# A nanobody interface with a halobacterial output domain

The target is a halobacterial output domain-containing protein from Natrialba, and the sequence used may represent just one domain. The binder is a nanobody of 125 residues.

Target sequence: MDSKVHQRTNSTAGSTAMGQHDYDVDHTASLAVINAVSAVADRDPTELPPLYETIDPDALDALLSEQTETGVRPEVSFSYDGYAVTVVRTETQLSVEVTE

Starting nanobody: QVQLQESGGGLVQAGGSLRLSCAASGRTSSTLLMGWFRQAPGKEREFVAAIFRLSGGTKYVDSVKGRFTISRDNSKNTVYLEMNSLKPEDTAVYYCGAQDVRRIDSDLLEGVAYWGQGTQVTVSS

Here is the predicted structure of the unmutated complex.
């Protein structure tokens, strides 16, 4: 392993973990999105709709890969499983915001 | 491209214990979960246990709950299956399997994208 999931949330009722979820950059953006939405939805990742029905996972991963860093923080936003999802790549983390 | 290597199988008497290991190498950055599956002679391969890579959540087939424990070592890309109170009906080839985030399936067996070669576990009465 060597990876950690850091969750930053506002206090919420009913165990919903909406807000920002941070992941080490050695994981793909697709994996980070699935994990964050799984936590917010309180469902196993295997029970979520296939991500490819919403966004091309290979394209998402390529856009947010460390090798595309140009001093700009790439950001992608989309709807998935009824949530607004925003993914931002920093120098050290993938940050996934899940709202609504 | 994920390669899975199992180890730890063998012959044990009923009531005994074994610990299986599965080391993953290659491009593991999109691995959703790793798990153990088994196939007894003349039977179909069946799910045994799985652990999700990021959350660490676990799932087990009912027949092994309380006897088997799946765990992971974060630094080694390795999962383990600690098998206690083994029974003759646990005899099978045990396979490590991994699901990729690009191929999600609620059927844990059908979603496996990468397989190891298997390790034999034989439990004698």
């Amino acid at each position: 392993m060597d990876s950690k999931v850091h969750q930053r949330t506002n206090s919420t009722a009913g165990s919903t973990a909406m807000g920002q979820h941070d992941y080490d950059v050695d994981h793909t953006a697709s994996l980070a999105v699935i994990n964050a939405v799984s936590a917010v939805a309180d469902r196993d990742p295997t029970e979520l709709p296939p991500l490819y029905e919403t966004i091309d996972p290979d394209a998402l991963d390529a856009l947010l890969s460390e090798q595309t860093e140009t001093g700009v923080r790439p950001e992608v936003s989309f709807s998935y499983d009824g949530y607004a999802v925003t993914v931002v790549r920093t120098e050290t983390q993938l940050s996934v915001e899940v709202t609504e | 491209q994920v390669q899975l290597q199992e180890s730890g199988g063998g012959l044990v008497q009923a009531g005994g214990s074994l610990r299986l290991s599965c080391a993953a190498s290659g491009r593991t950055s999109s691995t959703l979960l790793m798990g153990w599956f088994r196939q007894a002679p003349g039977k179909e391969r069946e799910f045994v246990a799985a652990i999700f890579r990021l959350s660490g959540g676990t799932k087990y087939v009912d027949s092994v709950k309380g006897r088997f424990t799946i765990s992971r070592d974060n630094s080694k890309n390795t999962v383990y299956l600690e098998m206690n109170s083994l029974k003759p009906e646990d005899t099978a080839v045990y396979y490590c399997g991994a699901q990729d985030v690009r191929r999600i399936d609620s059927d844990l067996l059908e979603g496996v994208a990468y397989w190891g070669q298997g390790t034999q576990v034989t439990v004698s009465s």

Numbering runs sequentially along each chain, not by an antibody scheme. The target's site includes a helical face bearing Leu31, Ile34 and Asn35, a loop around Thr28, a stretch from Asp44 to Leu51, and the acidic pair Asp58 and Asp61. All structures and binding effects described here come from computation rather than measurement. Every mutation is in the binder, and each round is compared with the running best, initially the starting nanobody.

## The center of the site and the CDR3 contacts

Round 1, S30L/F52L, is predicted to be severely damaging. In the starting binder, Ser30 of CDR1 rests against target Thr28, and Phe52 of CDR2 covers target Asp44, Pro45 and Thr46. Leucine lacks the flat ring that suits packing on proline, but the variant cannot be placed reliably on the target, so the cause is uncertain.

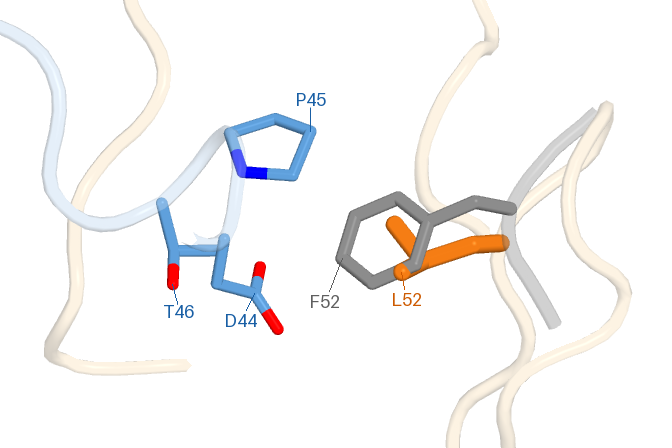
F52L beside target Asp44, Pro45 and Thr46, with the old side chain in gray, the new one in orange and target residues in blue. These views use one predicted model apiece and draw its polar contacts as dashes; the text follows the consensus of the predictions, so the two can differ.

In round 2, R102Y/I104Y ranks better and becomes the running best. Both positions lie in CDR3. Arg102 forms salt bridges with target Asp58 and Asp61; tyrosine hydrogen-bonds to both instead and packs against Pro57 and Asp58. Tyr104 keeps isoleucine's contacts with target Ile34 and Thr46, adds Pro50, and hydrogen-bonds to Tyr80 and the backbone of Pro49 and Leu51. Combining packing with polar bonds plausibly outweighs some lost contacts at target Thr28, though neither mutation can be credited alone.

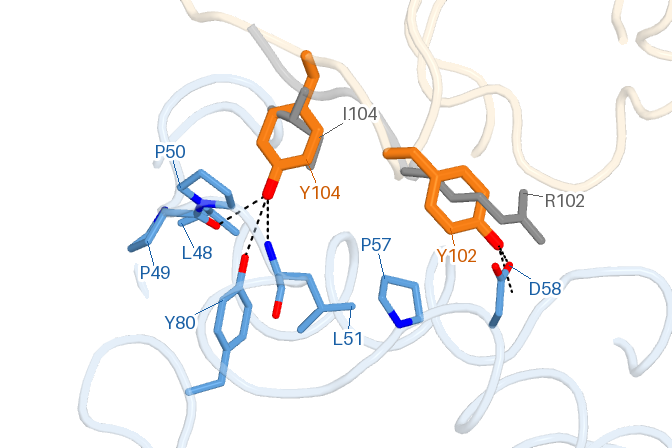
R102Y/I104Y with target Pro49, Pro50, Leu51, Pro57, Asp58 and Tyr80.

With K59L/V101I in round 3, predicted binding is greatly reduced. Lys59 of CDR2 forms a salt bridge with target Asp44, which leucine cannot do. Val101 of CDR3 sits against target Ser30, Leu31 and Ile34, where an extra methyl group may not fit. No dependable bound arrangement emerges to distinguish these explanations.

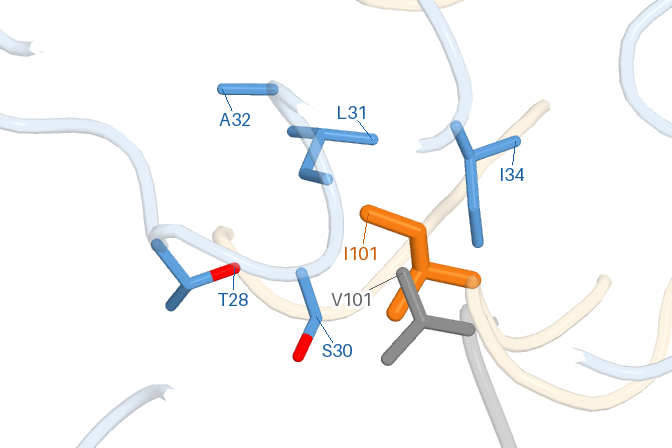
V101I laid onto the earlier design's pose, near target Ser30, Leu31 and Ile34.

Round 4 introduces T31K/F52W, which is computed to be highly unfavorable. Thr31 of CDR1 only grazes target Leu31, a poor partner for lysine's charge, while tryptophan may be too large for the space Phe52 occupies on target Asp44 and Pro45. Both ideas are tentative because the variant's placement is uncertain.

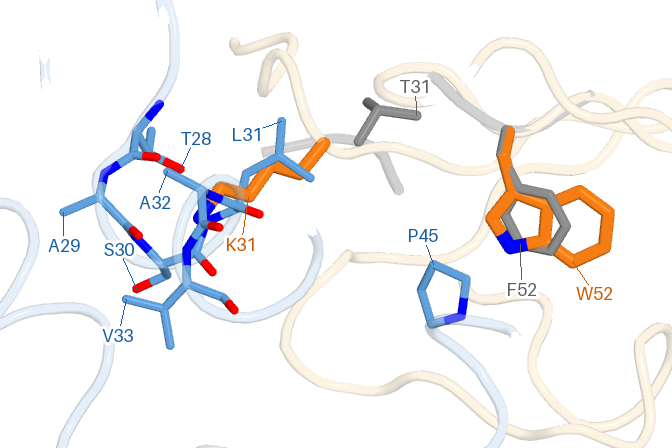
T31K/F52W superimposed on the earlier design's pose, near target Leu31 and Pro45.

S29G/Y104Q, in round 5, is predicted to be advantageous, and both mutations are carried forward. Ser29 of CDR1 has little contact with the target, whereas glycine hydrogen-bonds through its backbone to target Thr28, perhaps because it can adopt conformations that other residues resist. Gln104 gives up packing on target Thr46 but retains tyrosine's other contacts and adds a hydrogen bond to the Pro45 backbone. Its amide, both donor and acceptor, seems well matched to this exposed main chain.

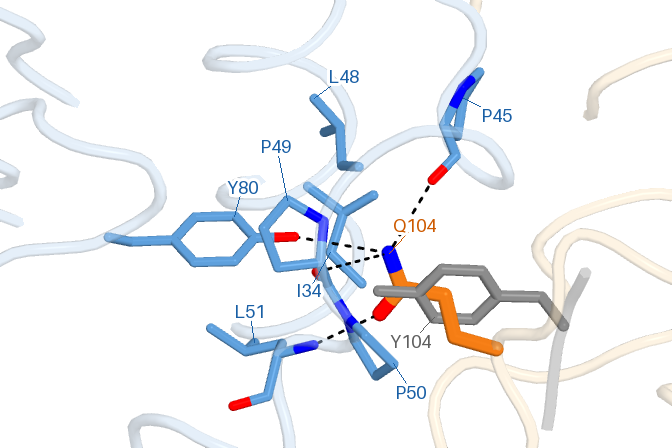
Y104Q among target Ile34, Pro45, Pro49, Pro50, Leu51 and Tyr80.

Round 6, Q99R/V101R, ranks far worse. Gln99 of CDR3 is only marginally in contact with target Thr46, but Val101 lies against the largely nonpolar patch of target Ser30, Leu31 and Ile34. A long, charged arginine is probably ill suited there, although the variant yields no trustworthy complex to inspect.

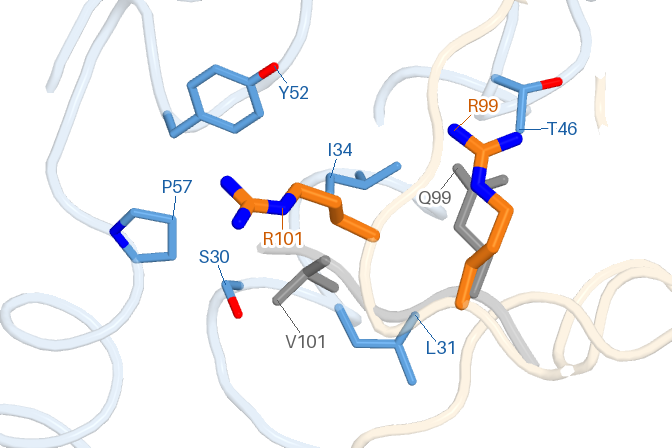
Q99R/V101R laid onto the earlier design's pose, with target Ser30, Leu31, Ile34 and Thr46.

## CDR2 and neighboring contacts on the helical face

In round 7, F52L/R53Y is inferior by the score. Leu52 keeps contact with target Pro45 but loses Asp44 and Thr46, and binder Tyr102 loses its hydrogen bond to target Asp58. Position 53 of CDR2 merely brushes target His27 and Leu31 with either side chain, so the reduced coverage at position 52 is the likelier cause.

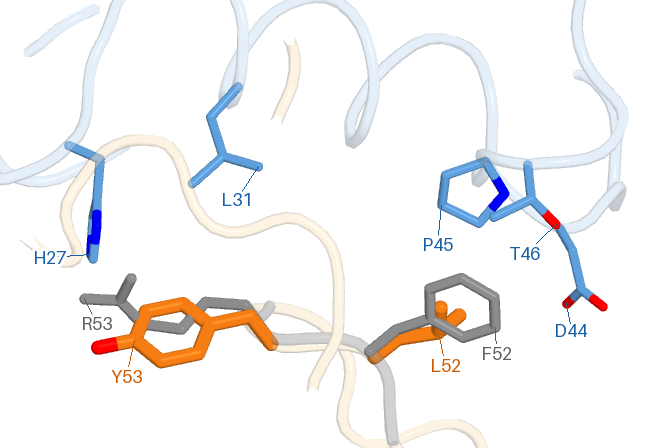
F52L/R53Y with target His27, Leu31, Asp44, Pro45 and Thr46.

Predicted binding is improved by T31I/S55E in round 8, and this variant becomes the running best. Ile31, like threonine, hardly touches target Leu31. In CDR2, Ser55 only skims target Asn35, whereas Glu55 makes a backbone hydrogen bond to it and packs along Asn35, Ser38, Ala39 and Pro45. This wider reach may explain the gain, although the mutations are not tested separately. Some contacts lapse, including the bond from binder Tyr102 to target Asp58.

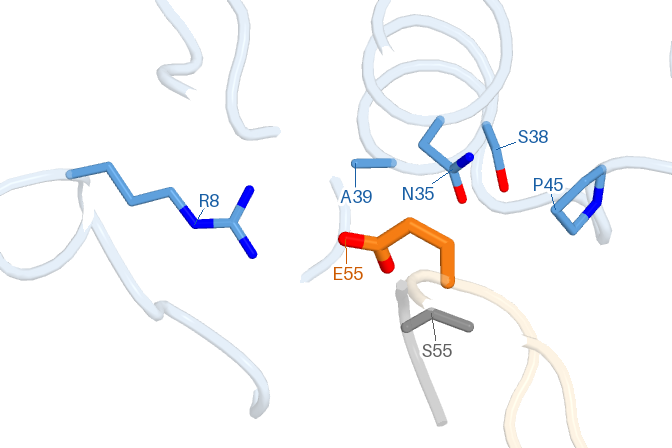
S55E alongside target Asn35, Ser38, Ala39 and Pro45.

Round 9, L32F/Y102F, is computed to be strongly unfavorable. Leu32 of CDR1 packs on target Pro45; phenylalanine also reaches Thr46, but binder Glu55 loses its own contact with Pro45, suggesting crowding. Phe102 still lies against target Pro57 and Asp58 but lacks the hydroxyl that bonds to Asp61. Either change could contribute.

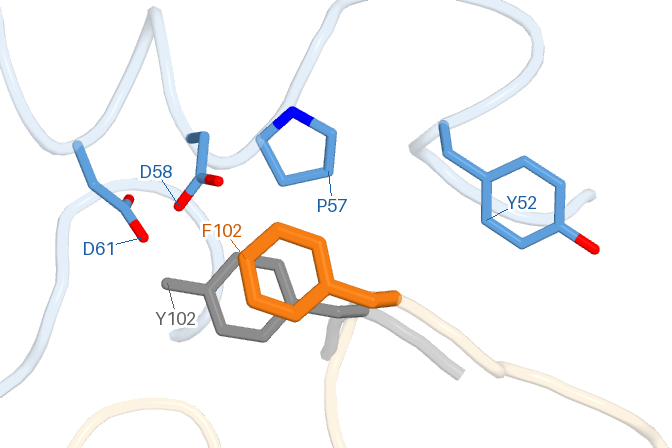
Y102F with target Tyr52, Pro57, Asp58 and Asp61.

## CDR1 and the Thr28 loop

S30F/D105Y ranks worse in round 10. Before and after mutation, binder position 30 only grazes target Thr28, and position 105 of CDR3 only grazes Thr46, so the rings add no real packing. Binder Gln104 loses its hydrogen bond to the target Pro49 backbone, while Tyr102 regains one to Asp58. These mixed shifts do not clearly explain the decline.

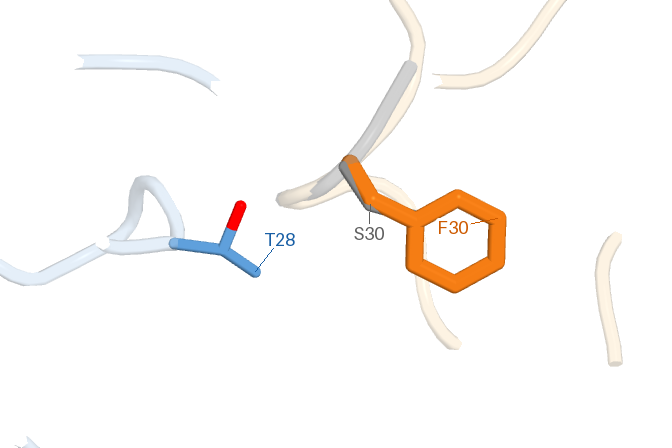
S30F near target Thr28.

In round 11, G29F/S30T is predicted to be very damaging. Phe29 packs on target Thr28 but forfeits glycine's backbone hydrogen bonds, and Thr30 loses even serine's faint contact. Binder Glu55 also leaves target Ser38 and Pro45, and Tyr102 trades target Asp61 for Asp58. Side-chain packing appears to be a poor substitute for backbone pairing at this loop.

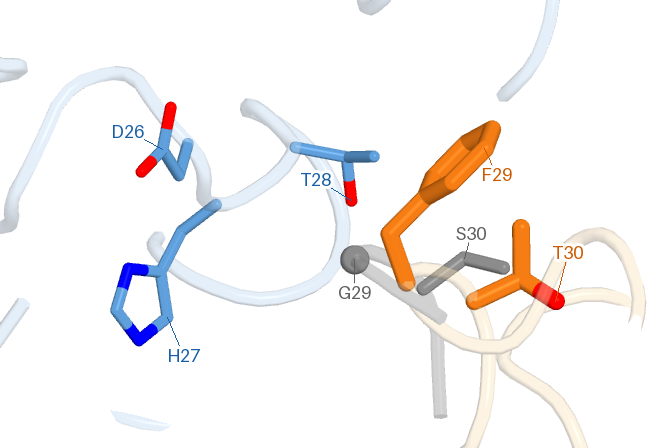
G29F/S30T beside target Asp26, His27 and Thr28.

Round 12 brings G29S/G57S, and predicted binding is sharply reduced. Restoring serine at position 29 removes the hydrogen bonds to target Thr28, leaving only glancing contact. Position 57 of CDR2 has no stable target contact in either form, but binder Glu55 loses Asn35 and Ser38 on the target helix, so replacing Gly57 may distort its loop.

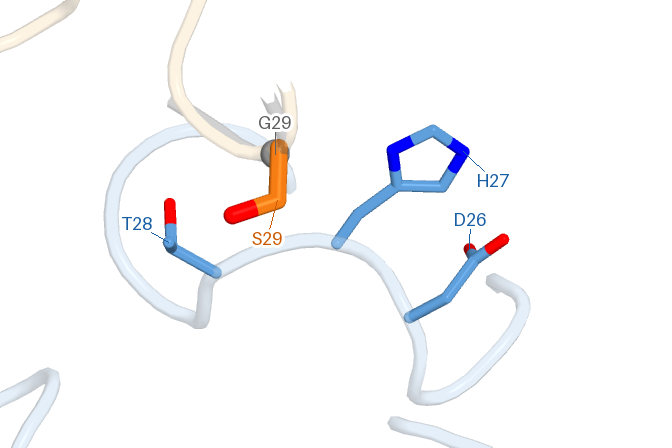
G29S beside target Asp26, His27 and Thr28.

G29T/G56D, in round 13, is far inferior by the score. Thr29 likewise fails to bond with target Thr28, consistent with a preference for glycine. Gly56 of CDR2 lightly touches target Asp44 and Pro45, whereas aspartate makes no lasting contact. Binder Glu55 loses target Asn35 and Ser38 and lies close to Asp44, where like charges should repel.

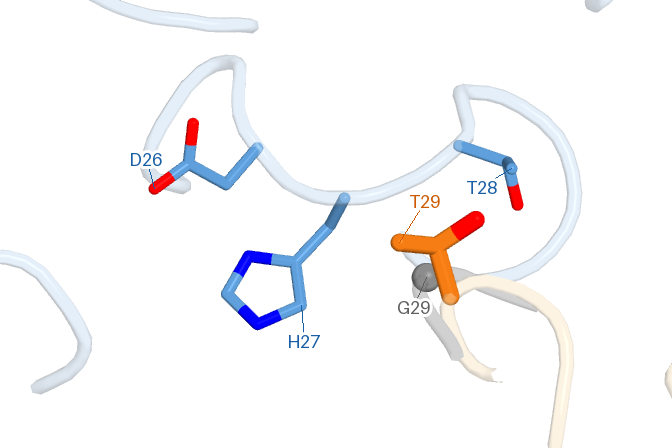
G29T next to target Asp26, His27 and Thr28.

## The Pro45 surface and the acidic pair

Round 14, L32F/D105P, ranks much worse. Phe32 again extends from target Pro45 to Thr46, and binder Glu55 again loses Pro45, this time with Ser38. Pro105 touches the target as little as aspartate does, but neighboring binder Ser106 loses its backbone hydrogen bond to target Thr46, possibly because proline constrains the loop.

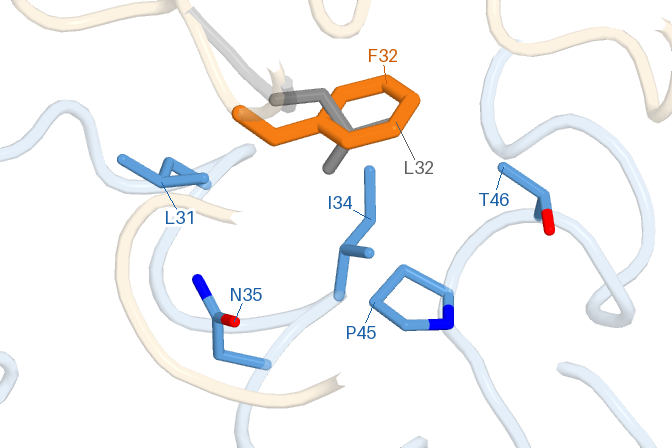
L32F with target Leu31, Ile34, Asn35, Pro45 and Thr46.

The L32Y/L33R pair in round 15 is predicted to be severely damaging. Tyrosine puts another large ring where Leu32 meets target Pro45, and arginine puts a charge at Leu33, a CDR1 residue that scarcely reaches target Thr46. No convincing complex is obtained, so crowding or disturbed binder packing remains conjecture.

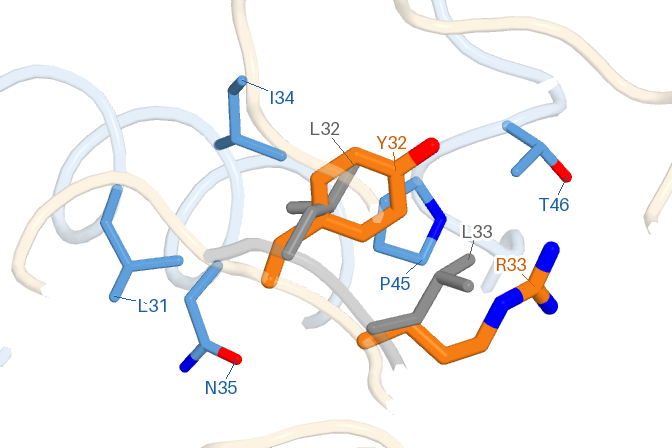
L32Y/L33R with target Leu31, Ile34, Asn35, Pro45 and Thr46.

In round 16, E55K/Y102F is computed to be unfavorable. Lys55 preserves the backbone hydrogen bond to target Asn35 but none of glutamate's packing, so length alone seems insufficient here. Phe102 once more keeps its packing on target Pro57 and Asp58 while losing the hydrogen bond to Asp61.

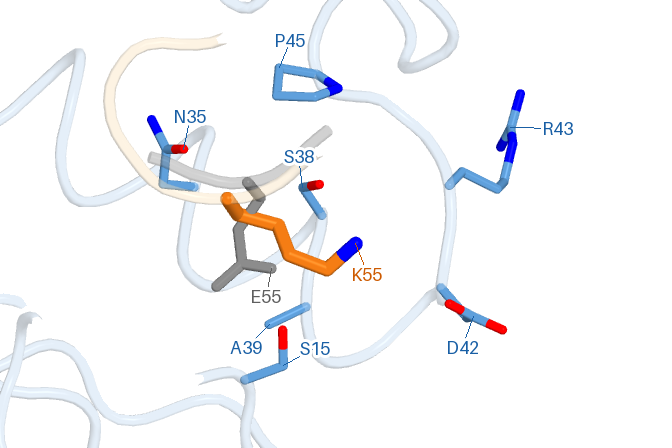
E55K with target Asn35, Ser38, Ala39 and Pro45.

Round 17, Y102N/L108Q, leaves predicted binding essentially unchanged, and the running best is retained. Asn102 packs on target Pro57 and hydrogen-bonds to Asp58 in place of Asp61. Gln108 in CDR3 loses leucine's marginal contact with target Thr46. Set beside the phenylalanine variants, this suggests that a hydrogen bond to either aspartate matters more at position 102 than a ring.

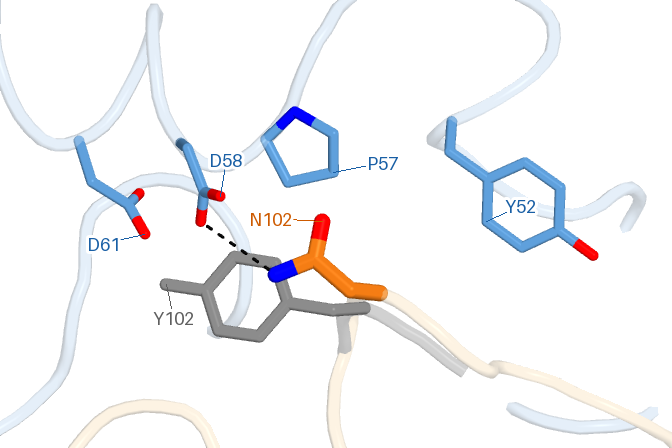
Y102N with target Tyr52, Pro57, Asp58 and Asp61.

L32Y/F52T ranks far worse in round 18. Tyr32 packs on target Pro45 as leucine does, with no added contact, while the small Thr52 keeps Pro45 but loses Asp44 and Thr46. Binder Glu55 also loses its packing on target Asn35, Ser38 and Ala39, suggesting that positions 32 and 52 help seat CDR2.

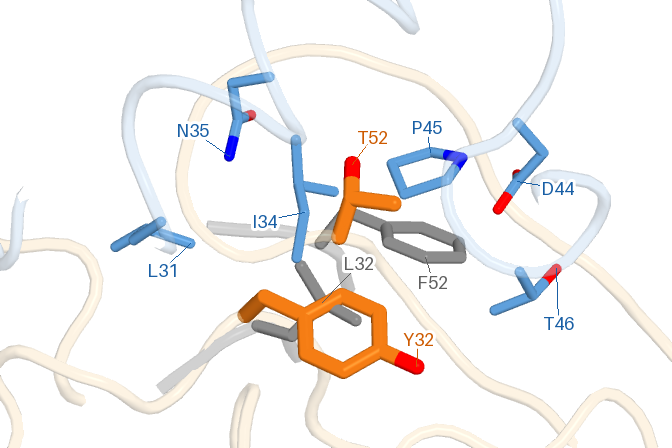
L32Y/F52T with target Leu31, Ile34, Asn35, Asp44, Pro45 and Thr46.

## What the target wants from a binder

The best design overall is that of round 8, which carries S29G/T31I/S55E/R102Y/I104Q. It ranks far better than the starting nanobody, and its interface is predicted with confidence.

Best design: QVQLQESGGGLVQAGGSLRLSCAASGRTGSILLMGWFRQAPGKEREFVAAIFRLEGGTKYVDSVKGRFTISRDNSKNTVYLEMNSLKPEDTAVYYCGAQDVYRQDSDLLEGVAYWGQGTQVTVSS

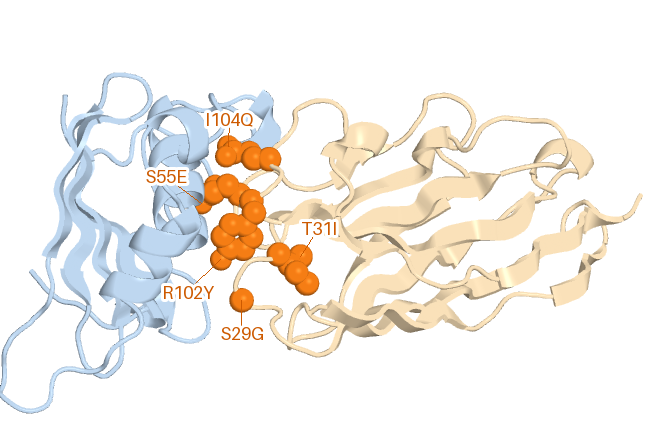
The whole final complex, with the target in pale blue, the binder in pale orange and side chains that differ from the start as orange spheres.

Since every round pairs two mutations, preferences at single positions are inferences. The predictions favor binder Gly29 for backbone pairing with target Thr28, Glu55 along the helix from target Asn35 to Ala39, and Gln104 for bonding to Tyr80 and the backbone around Pro49. Binder position 102 appears to need a hydrogen-bond donor for target Asp58 or Asp61, with tyrosine and asparagine both serving.

They also favor keeping the inherited core: binder Leu32 and the Phe52 ring on target Pro45, compact Val101 against Leu31 and Ile34, and positively charged Lys59 opposite Asp44. Binder Leu54 on target Tyr23, Leu31 and Asn35, and the backbone bond from Ser106 to target Thr46, complete the interface, though neither position is varied.

The modelled results argue against any side chain at binder position 29, aromatic rings at 32, larger or smaller replacements for Phe52, larger residues at 101, and phenylalanine at 102. Replacing Gly56 or Gly57, putting lysine at 55, or adding bulk to peripheral positions that hardly reach the target also looks unpromising.